The target is LptE from Betaproteobacteria, a lipoprotein that helps assemble lipopolysaccharide in the outer membrane. The site is a patch of its β-strands, together with neighboring loops and helical residues.

Target sequence: MRSLRLAAALALVSALAGCGFQLRGDAPMGIQSIHVSTVGASPVATEVRRRLAGGPTKLSPTLKDAEAHLRINAETPEKSILTLTGAGRVYEYQLRLRVDYQVADAAGKALVEPTQIELRRNLTYSETAPLAKEAEEAQLFTDMRQEAAAVILRRIAVAAGGGPTR

Starting nanobody (VHH) sequence: DVQLVESGGGLVQAGGSLRLSCAASGFTFDDAWMYWGRQAPGKGREWVSDINADGSHSYYASSVKGRFTISRDNAKNTLYLQMNNLKPEDTALYYCVKLVDGGGGSPAVWGQGTQVTVSS

Predicted structure:
Amino acid sequence: MRSLRLAAALALVSALAGCGFQLRGDAPMGIQSIHVSTVGASPVATEVRRRLAGGPTKLSPTLKDAEAHLRINAETPEKSILTLTGAGRVYEYQLRLRVDYQVADAAGKALVEPTQIELRRNLTYSETAPLAKEAEEAQLFTDMRQEAAAVILRRIAVAAGGGPTR
Amino acid sequence: DVQLVESGGGLVQAGGSLRLSCAASGFTFDDAWMYWGRQAPGKGREWVSDINADGSHSYYASSVKGRFTISRDNAKNTLYLQMNNLKPEDTALYYCVKLVDGGGGSPAVWGQGTQVTVSS
């Protein structure tokens, strides 16, 4: 009878929904919403927000409505001498970016305990092309900030069980 | 008109203890995560500890874990930092912070701070 075939079709749709419940908007991090806050200026936080806006996890404007809370406690760029020439002039600088952050769930329990990311790049010095080296330095910090944002989001996904395990 | 007023700083010998207070007004205190920071001479600002709105979870920087205890009294709108076994490297201006919701335009609100000086 048609009612038995309708029941079988509904059972098949339910089974397919169990296997193929890929709704647009499911979060790869296992979190539907996240609130991002900072203590001071943080271009890494800006990049995190930009990446979230292009994906299924929603930015919550309030802490109350978020499943997770990312807080960037500090972002510290640094430039130091790495090597000198035989004449005692700077040969290379080391660029470092330190980002202190933590992630809590809606109850305030740590998903990611307070921790620090440190990224490094080398920059060869040039007396004859100082403006080009300034531009290169700015690009290296931009690259490190993009990398830091990706690392933070991956850590959140792993902690929430939404990313690859093992 | 958020206001945060720190008190309880002072001069203390290494190994000593201090209790800092932060009186808060101008916002719903029991809805806010609260944060202690410090700034040592010649250094940038450093996160020390924070506590969620109802006080059920608290977190500490590795440099102070086991020595410092954050707490709050939501009935008095007051945040506390108990500092035990103080070291000279704990010398800093200590300030409390109300974090800003969202990524919008409003900055975090900072107290003026209270000075802690630890002598050897």
């Amino acid at each position: 009878m048609r009612s038995l075939r309708l029941a079988a079709a509904l059972a098949l749709v339910s089974a397919l929904a169990g296997c193929g419940f890929q709704l647009r908007g499911d979060a790869p991090m296992g979190i539907q919403s996240i609130h991002v806050s900072t203590v001071g200026a943080s271009p890494v936080a800006t990049e995190v927000r930009r990446r979230l806006a292009g994906g299924p996890t929603k930015l919550s404007p309030t802490l109350k409505d978020a499943e997770a809370h990312l807080r960037i406690n500090a972002e510290t760029p640094e430039k130091s001498i790495l090597t000198l020439t035989g004449a005692g002039r700077v040969y290379e600088y080391q660029l470092r970016l330190r980002v202190d952050y933590q992630v809590a769930d809606a109850a305030g329990k740590a998903l990611v305990e307070p921790t620090q990311i440190e990224l490094r790049r080398n920059l060869t010095y040039s007396e004859t092309a100082p403006l080009a080296k300034e531009a290169e330095e700015a690009q290296l910090f931009t690259d490190m900030r993009q990398e830091a944002a990706a690392v933070i989001l991956r850590r959140i996904a792993v902690a929430a069980g939404g990313g690859p395990t093992r | 008109d958020v206001q945060l007023v720190e008190s309880g700083g002072g001069l203390v010998q290494a190994g000593g203890s201090l209790r800092l207070s932060c009186a808060a007004s101008g916002f719903t205190f029991d809805d806010a995560w609260m944060y202690w920071g410090r700034q040592a001479p010649g250094k940038g600002r450093e996160w020390v500890s924070d506590i969620n709105a109802d006080g059920s979870h608290s977190y500490y920087a590795s440099s102070v874990k086991g020595r410092f205890t954050i707490s709050r009294d939501n009935a008095k709108n007051t945040l506390y930092l108990q500092m035990n076994n103080l070291k000279p490297e704990d010398t800093a201006l200590y300030y409390c912070v109300k974090l800003v919701d969202g990524g919008g335009g409003s900055p975090a609100v900072w107290g003026q701070g209270t000075q802690v000086t630890v002598s050897s």

Every structure and outcome here is computed, and none comes from measurement. Residues are numbered sequentially along each chain, not by an antibody scheme.

At the start, the binder's W33 lies against target L63, R71, A104 and G108, and its Y35 against target V39. In CDR2, D50 pairs with target R71, while N52, H57 and Y59 meet the target's A107–P114 loop. CDR3 contributes L99, and the framework W47 and W110.

## Design 1: W33L and Y35R

What happens when two CDR1 aromatics are exchanged, through W33L and Y35R?

Result: The pair is predicted to weaken binding greatly, so the start remains the working design. No reliable pose emerges. Leucine offers less surface than tryptophan and arginine brings charge toward the target's nonpolar V39, but this design cannot separate their effects.

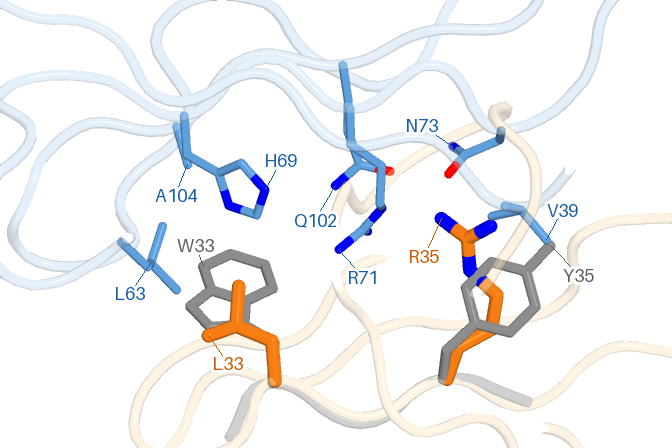
W33L and Y35R overlaid on the earlier pose near target V39, L63 and R71, with old side chains gray, new ones orange and target residues blue. Only one of the repeated predictions is pictured each time, with dashes for its possible hydrogen bonds; the text follows the consensus of the predictions, so the two can differ.

## Design 2: Y35F and D50F

Does the site suit two phenylalanines, Y35F in CDR1 and D50F in CDR2?

Result: The combination is computed to be unfavorable and is dropped. The binder's placement becomes uncertain. Phenylalanine cannot reproduce D50's salt bridge to target R71 or its hydrogen bond to target Q102, though losing the tyrosine hydroxyl may also matter.

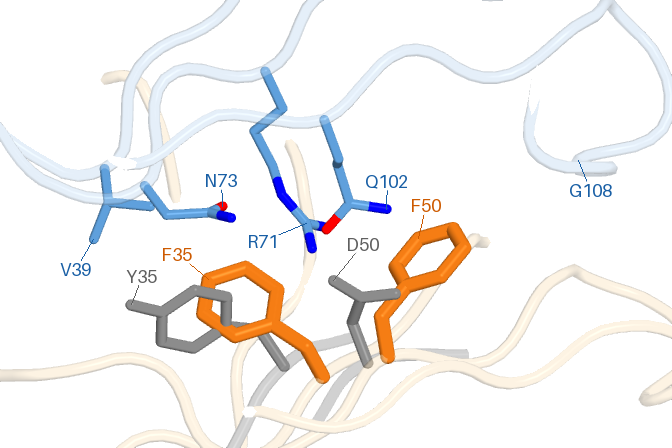
Y35F and D50F near target V39, R71, N73 and Q102.

## Design 3: D50N

What if D50N removes the charge but keeps the shape?

Result: This replacement is predicted to strengthen binding and enters the working design. Binder N50 keeps the hydrogen bond to target Q102, although the salt bridge disappears and binder W33 loses contact with target L63. These contacts do not explain the gain. Perhaps a neutral amide costs less to withdraw from water than a carboxylate.

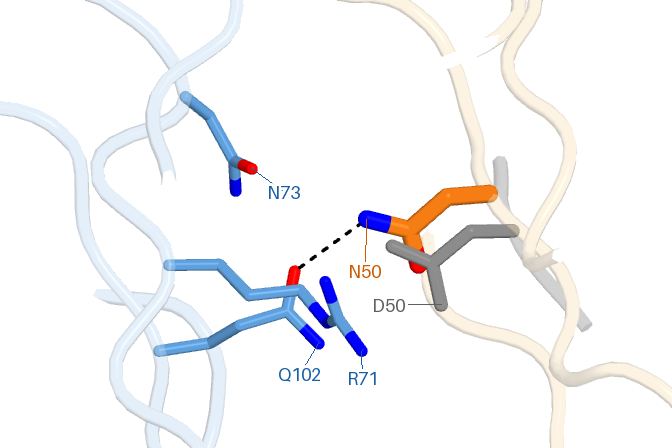
D50N beside target R71, N73 and Q102.

## Design 4: Y35R

How does Y35R fare on its own?

Result: Predicted binding weakens sharply, and tyrosine stays. Its ring rests on target V39 while it hydrogen-bonds to target N73; arginine yields no dependable pose. A flexible, charged chain probably fits this spot poorly. That could account for the first design's outcome, leaving the effect of W33L unknown.

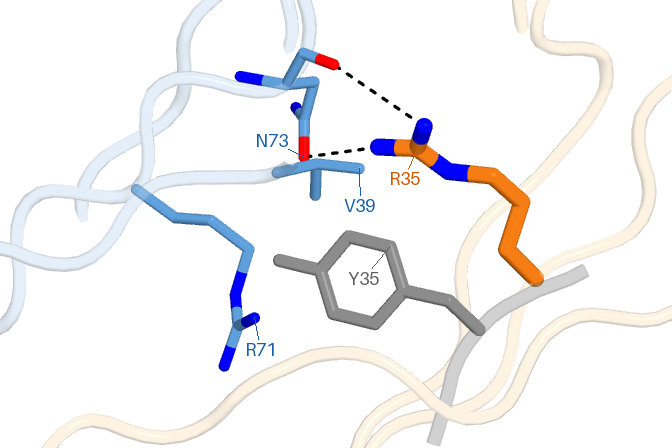
Y35R beside target V39, R71 and N73.

## Design 5: L99Y and A108P

What do L99Y and A108P do together in CDR3?

Result: They are computed to be favorable, and both join D50N in the working design. Where leucine touches target V39, tyrosine spans target S37, T38, V39 and R71 and hydrogen-bonds to N73. Proline settles against target V39, which alanine only grazes.

Binder V97 also gains contact with target V39, and binder Y35 now presses against target N73 and bonds to its backbone. Broader packing and a stiffer loop may both help, but neither replacement can be credited alone.

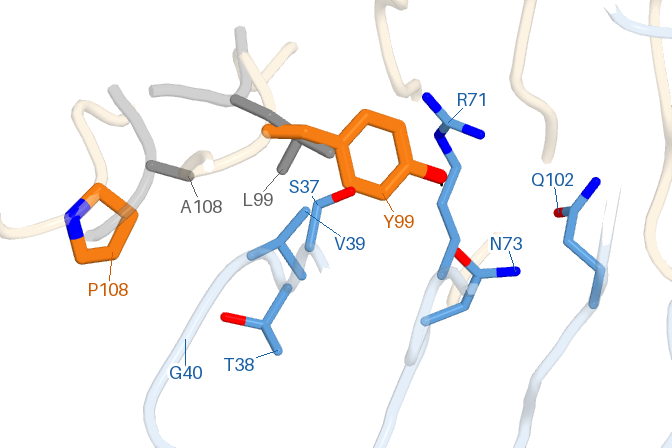
L99Y and A108P with target S37, T38, V39, R71 and N73.

## Design 6: N50V and Y59F

What follows when N50V and Y59F make CDR2 less polar?

Result: The computed effect is strongly unfavorable, so neither is kept. In the working design, N50 hydrogen-bonds to target Q102, and Y59 to the backbone of target G108 and A110. Neither new side chain can make such bonds, which may explain why no convincing complex appears.

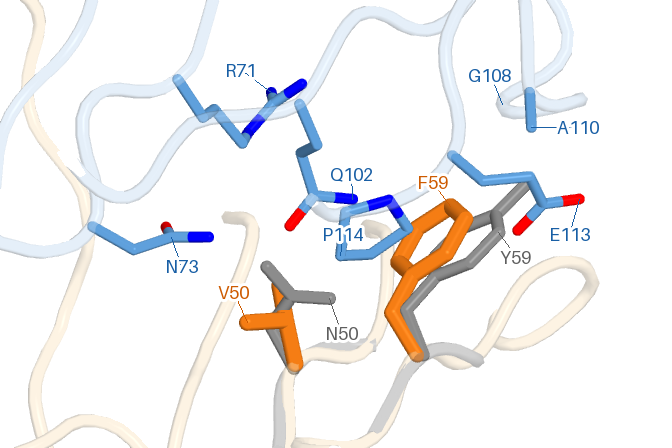
N50V and Y59F overlaid on the earlier pose near target Q102, G108 and A110.

## Design 7: Y59W

How does a larger ring, Y59W, suit CDR2?

Result: It is predicted to weaken binding substantially and is set aside. Tryptophan still touches target P114 but loses tyrosine's backbone hydrogen bonds and its packing on target A110. Binder W33, N52 and H57 also lose contacts with target G108, A107 and K109, respectively, suggesting that the bulk disturbs the fit along this loop.

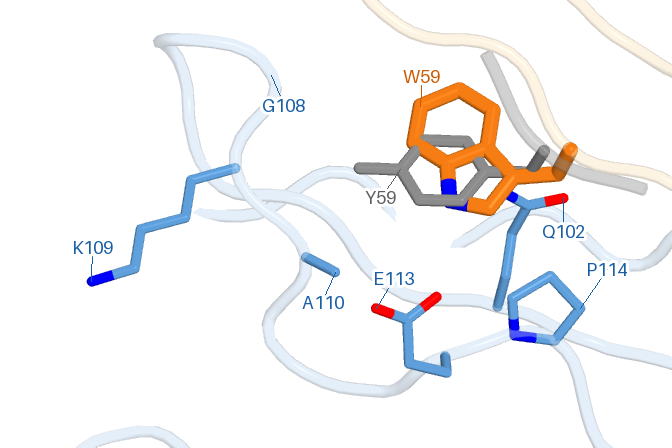
Y59W beside target G108, K109, A110 and P114.

## Design 8: V97Y

What does V97Y do at the base of CDR3?

Result: Binding is predicted to be far weaker, and valine remains. Valine sits against target V39, whereas the tyrosine variant cannot be placed with confidence. There may be too little room for a ring.

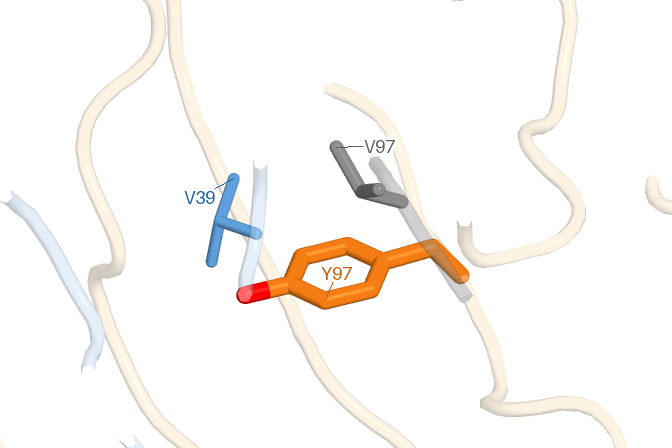
V97Y beside target V39.

## Design 9: H57S

What if H57S puts a small polar side chain in CDR2?

Result: This is computed to be highly unfavorable and is not adopted. Histidine lies along target G108 and K109; with serine, the pose is unresolved. Serine is probably too short to cover that surface.

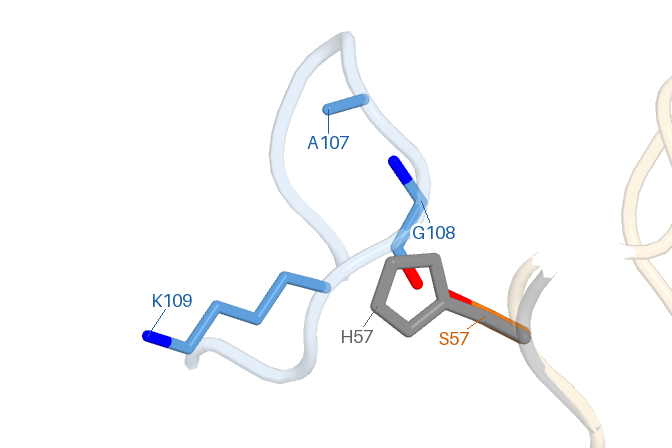
H57S overlaid on the earlier pose near target A107, G108 and K109.

## Design 10: G103W

How does CDR3 respond to the added bulk of G103W?

Result: Predicted binding is about the same, so glycine stays. Glycine only brushes target R49, while tryptophan reaches target L59 and P61. New contacts need not bring a net gain, perhaps because holding a flexible loop in place has a cost.

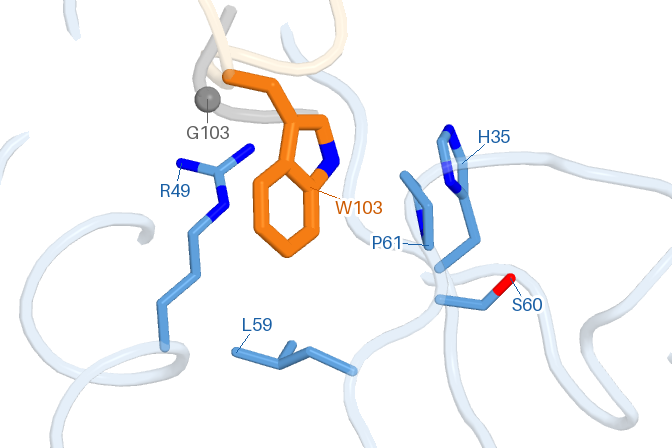
G103W with target R49, L59 and P61.

## Design 11: Y59E

What happens when Y59E trades a CDR2 ring for an acid?

Result: A large weakening of binding is predicted, and tyrosine is retained. The model finds no trustworthy arrangement. Charged glutamate can neither donate a hydrogen bond as the hydroxyl can nor lay a ring against target A110 and P114, and both losses plausibly count.

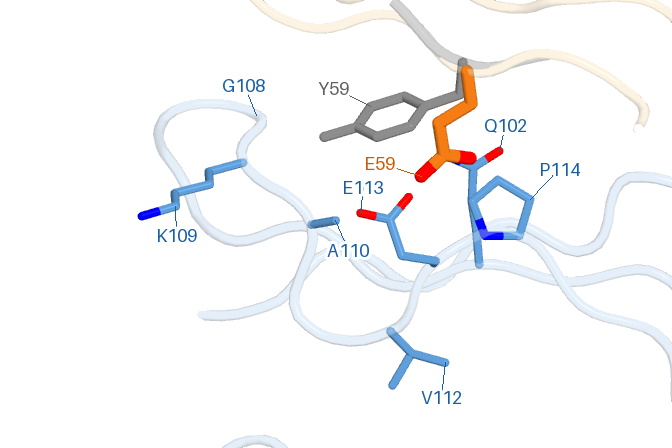
Y59E overlaid on the earlier pose near target G108, A110 and P114.

## Design 12: H57F

Does exchanging one CDR2 ring for another, H57F, make a difference?

Result: The exchange is computed to be very unfavorable, so histidine stays. No clear pose replaces its contact with target G108 and K109. Taken with serine, this suggests that the position needs histidine's particular combination of size and polarity.

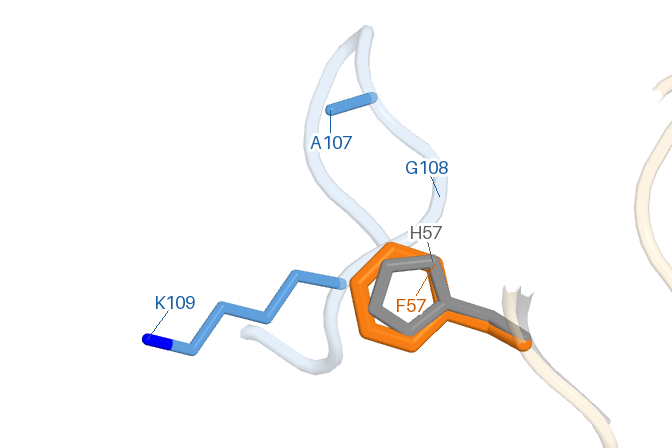
H57F overlaid on the earlier pose near target A107, G108 and K109.

## Design 13: D101G and G102P

What comes of altering the CDR3 backbone with D101G and G102P?

Result: Together they are predicted to weaken binding severely and are discarded. Binder D101 rests on target H35 and binder G102 skims target R49, but the variant has no well-defined placement. Lost packing, proline's restricted backbone or both could be responsible.

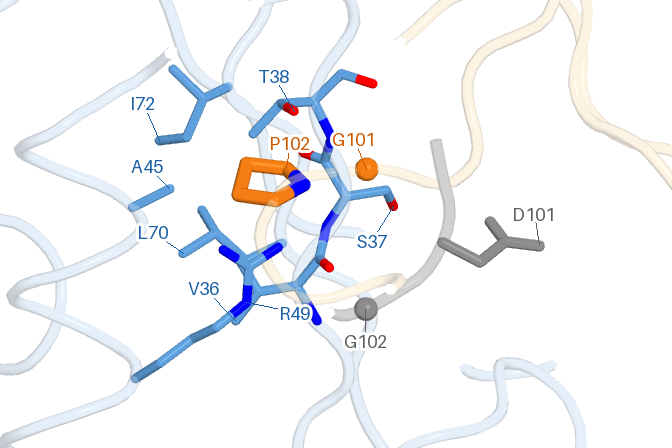
D101G and G102P overlaid on the earlier pose near target S37, T38 and R49.

## Design 14: G102R

How does a positive charge, G102R, affect CDR3?

Result: The computed effect is roughly neutral, leaving the working design unchanged. Arginine makes only glancing contact with target R49 and P61. Binder D101 gains a hydrogen bond to target S37, without evident benefit.

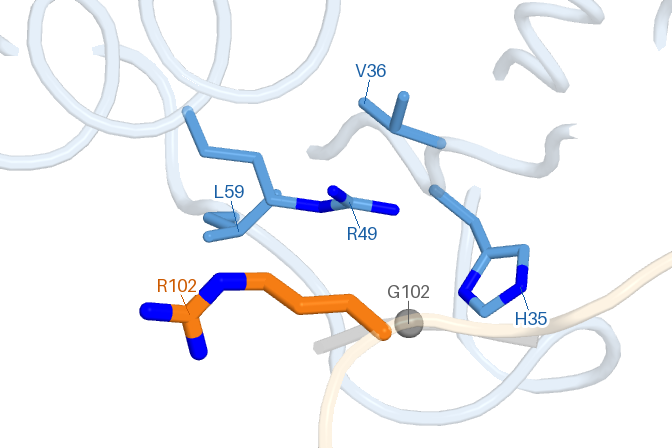
G102R near target H35, V36, R49 and L59.

## Design 15: G102F and G103A

What if both these CDR3 glycines gain side chains, through G102F and G103A?

Result: Predicted binding becomes much weaker, and the glycines remain. Phenylalanine leans on target R49, which both glycines barely reach, while alanine finds no lasting partner. The contacts leave the loss unexplained; the loop may need a glycine at one of these positions to turn.

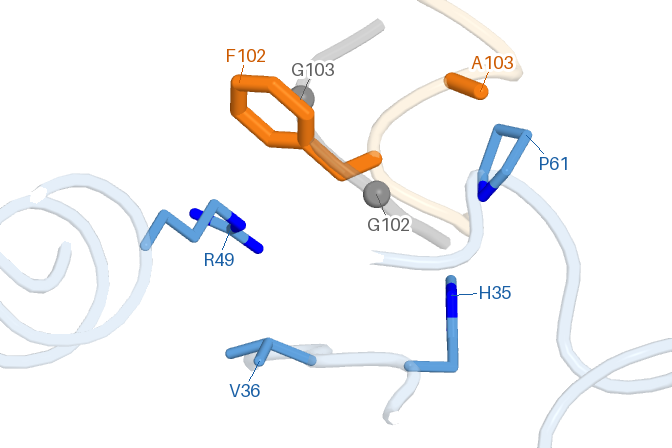
G102F and G103A near target H35, R49 and P61.

## What the target wants

The best design overall carries D50N, L99Y and A108P. It is predicted to bind far more strongly than the start, with a confidently modelled interface.

Final sequence: DVQLVESGGGLVQAGGSLRLSCAASGFTFDDAWMYWGRQAPGKGREWVSNINADGSHSYYASSVKGRFTISRDNAKNTLYLQMNNLKPEDTALYYCVKYVDGGGGSPPVWGQGTQVTVSS

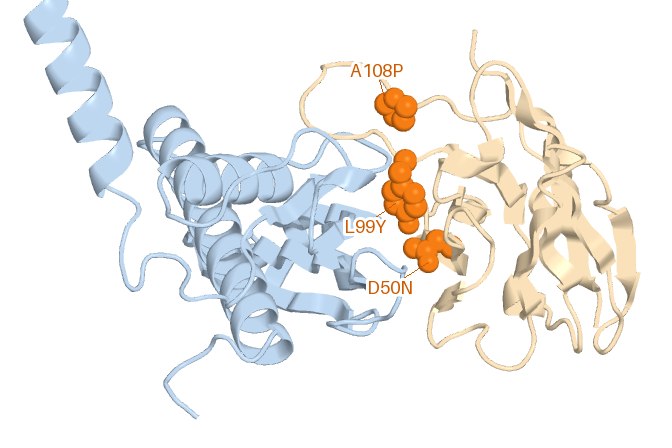
The final complex, with the target pale blue, the binder pale orange and side chains that differ from the start as orange spheres.

The predictions favor surrounding target V39 with rings and compact nonpolar groups: binder Y35, V97, Y99, P108 and W110. Both tyrosines also hydrogen-bond to target N73, and binder V100 pairs backbone to backbone with target T38. Binder W33 and W47 supply further aromatic packing.

In CDR2, they favor a neutral amide at 50 facing target Q102, histidine at 57 and tyrosine at 59, which joins binder N52 in bonding to the target loop's backbone.

They disfavor arginine at binder position 35, a large ring at 97, stripping polar groups from 50 and 59 together, and the paired replacements tried across 101–103. A single large side chain at 102 or 103 can be tolerated but brings no predicted advantage.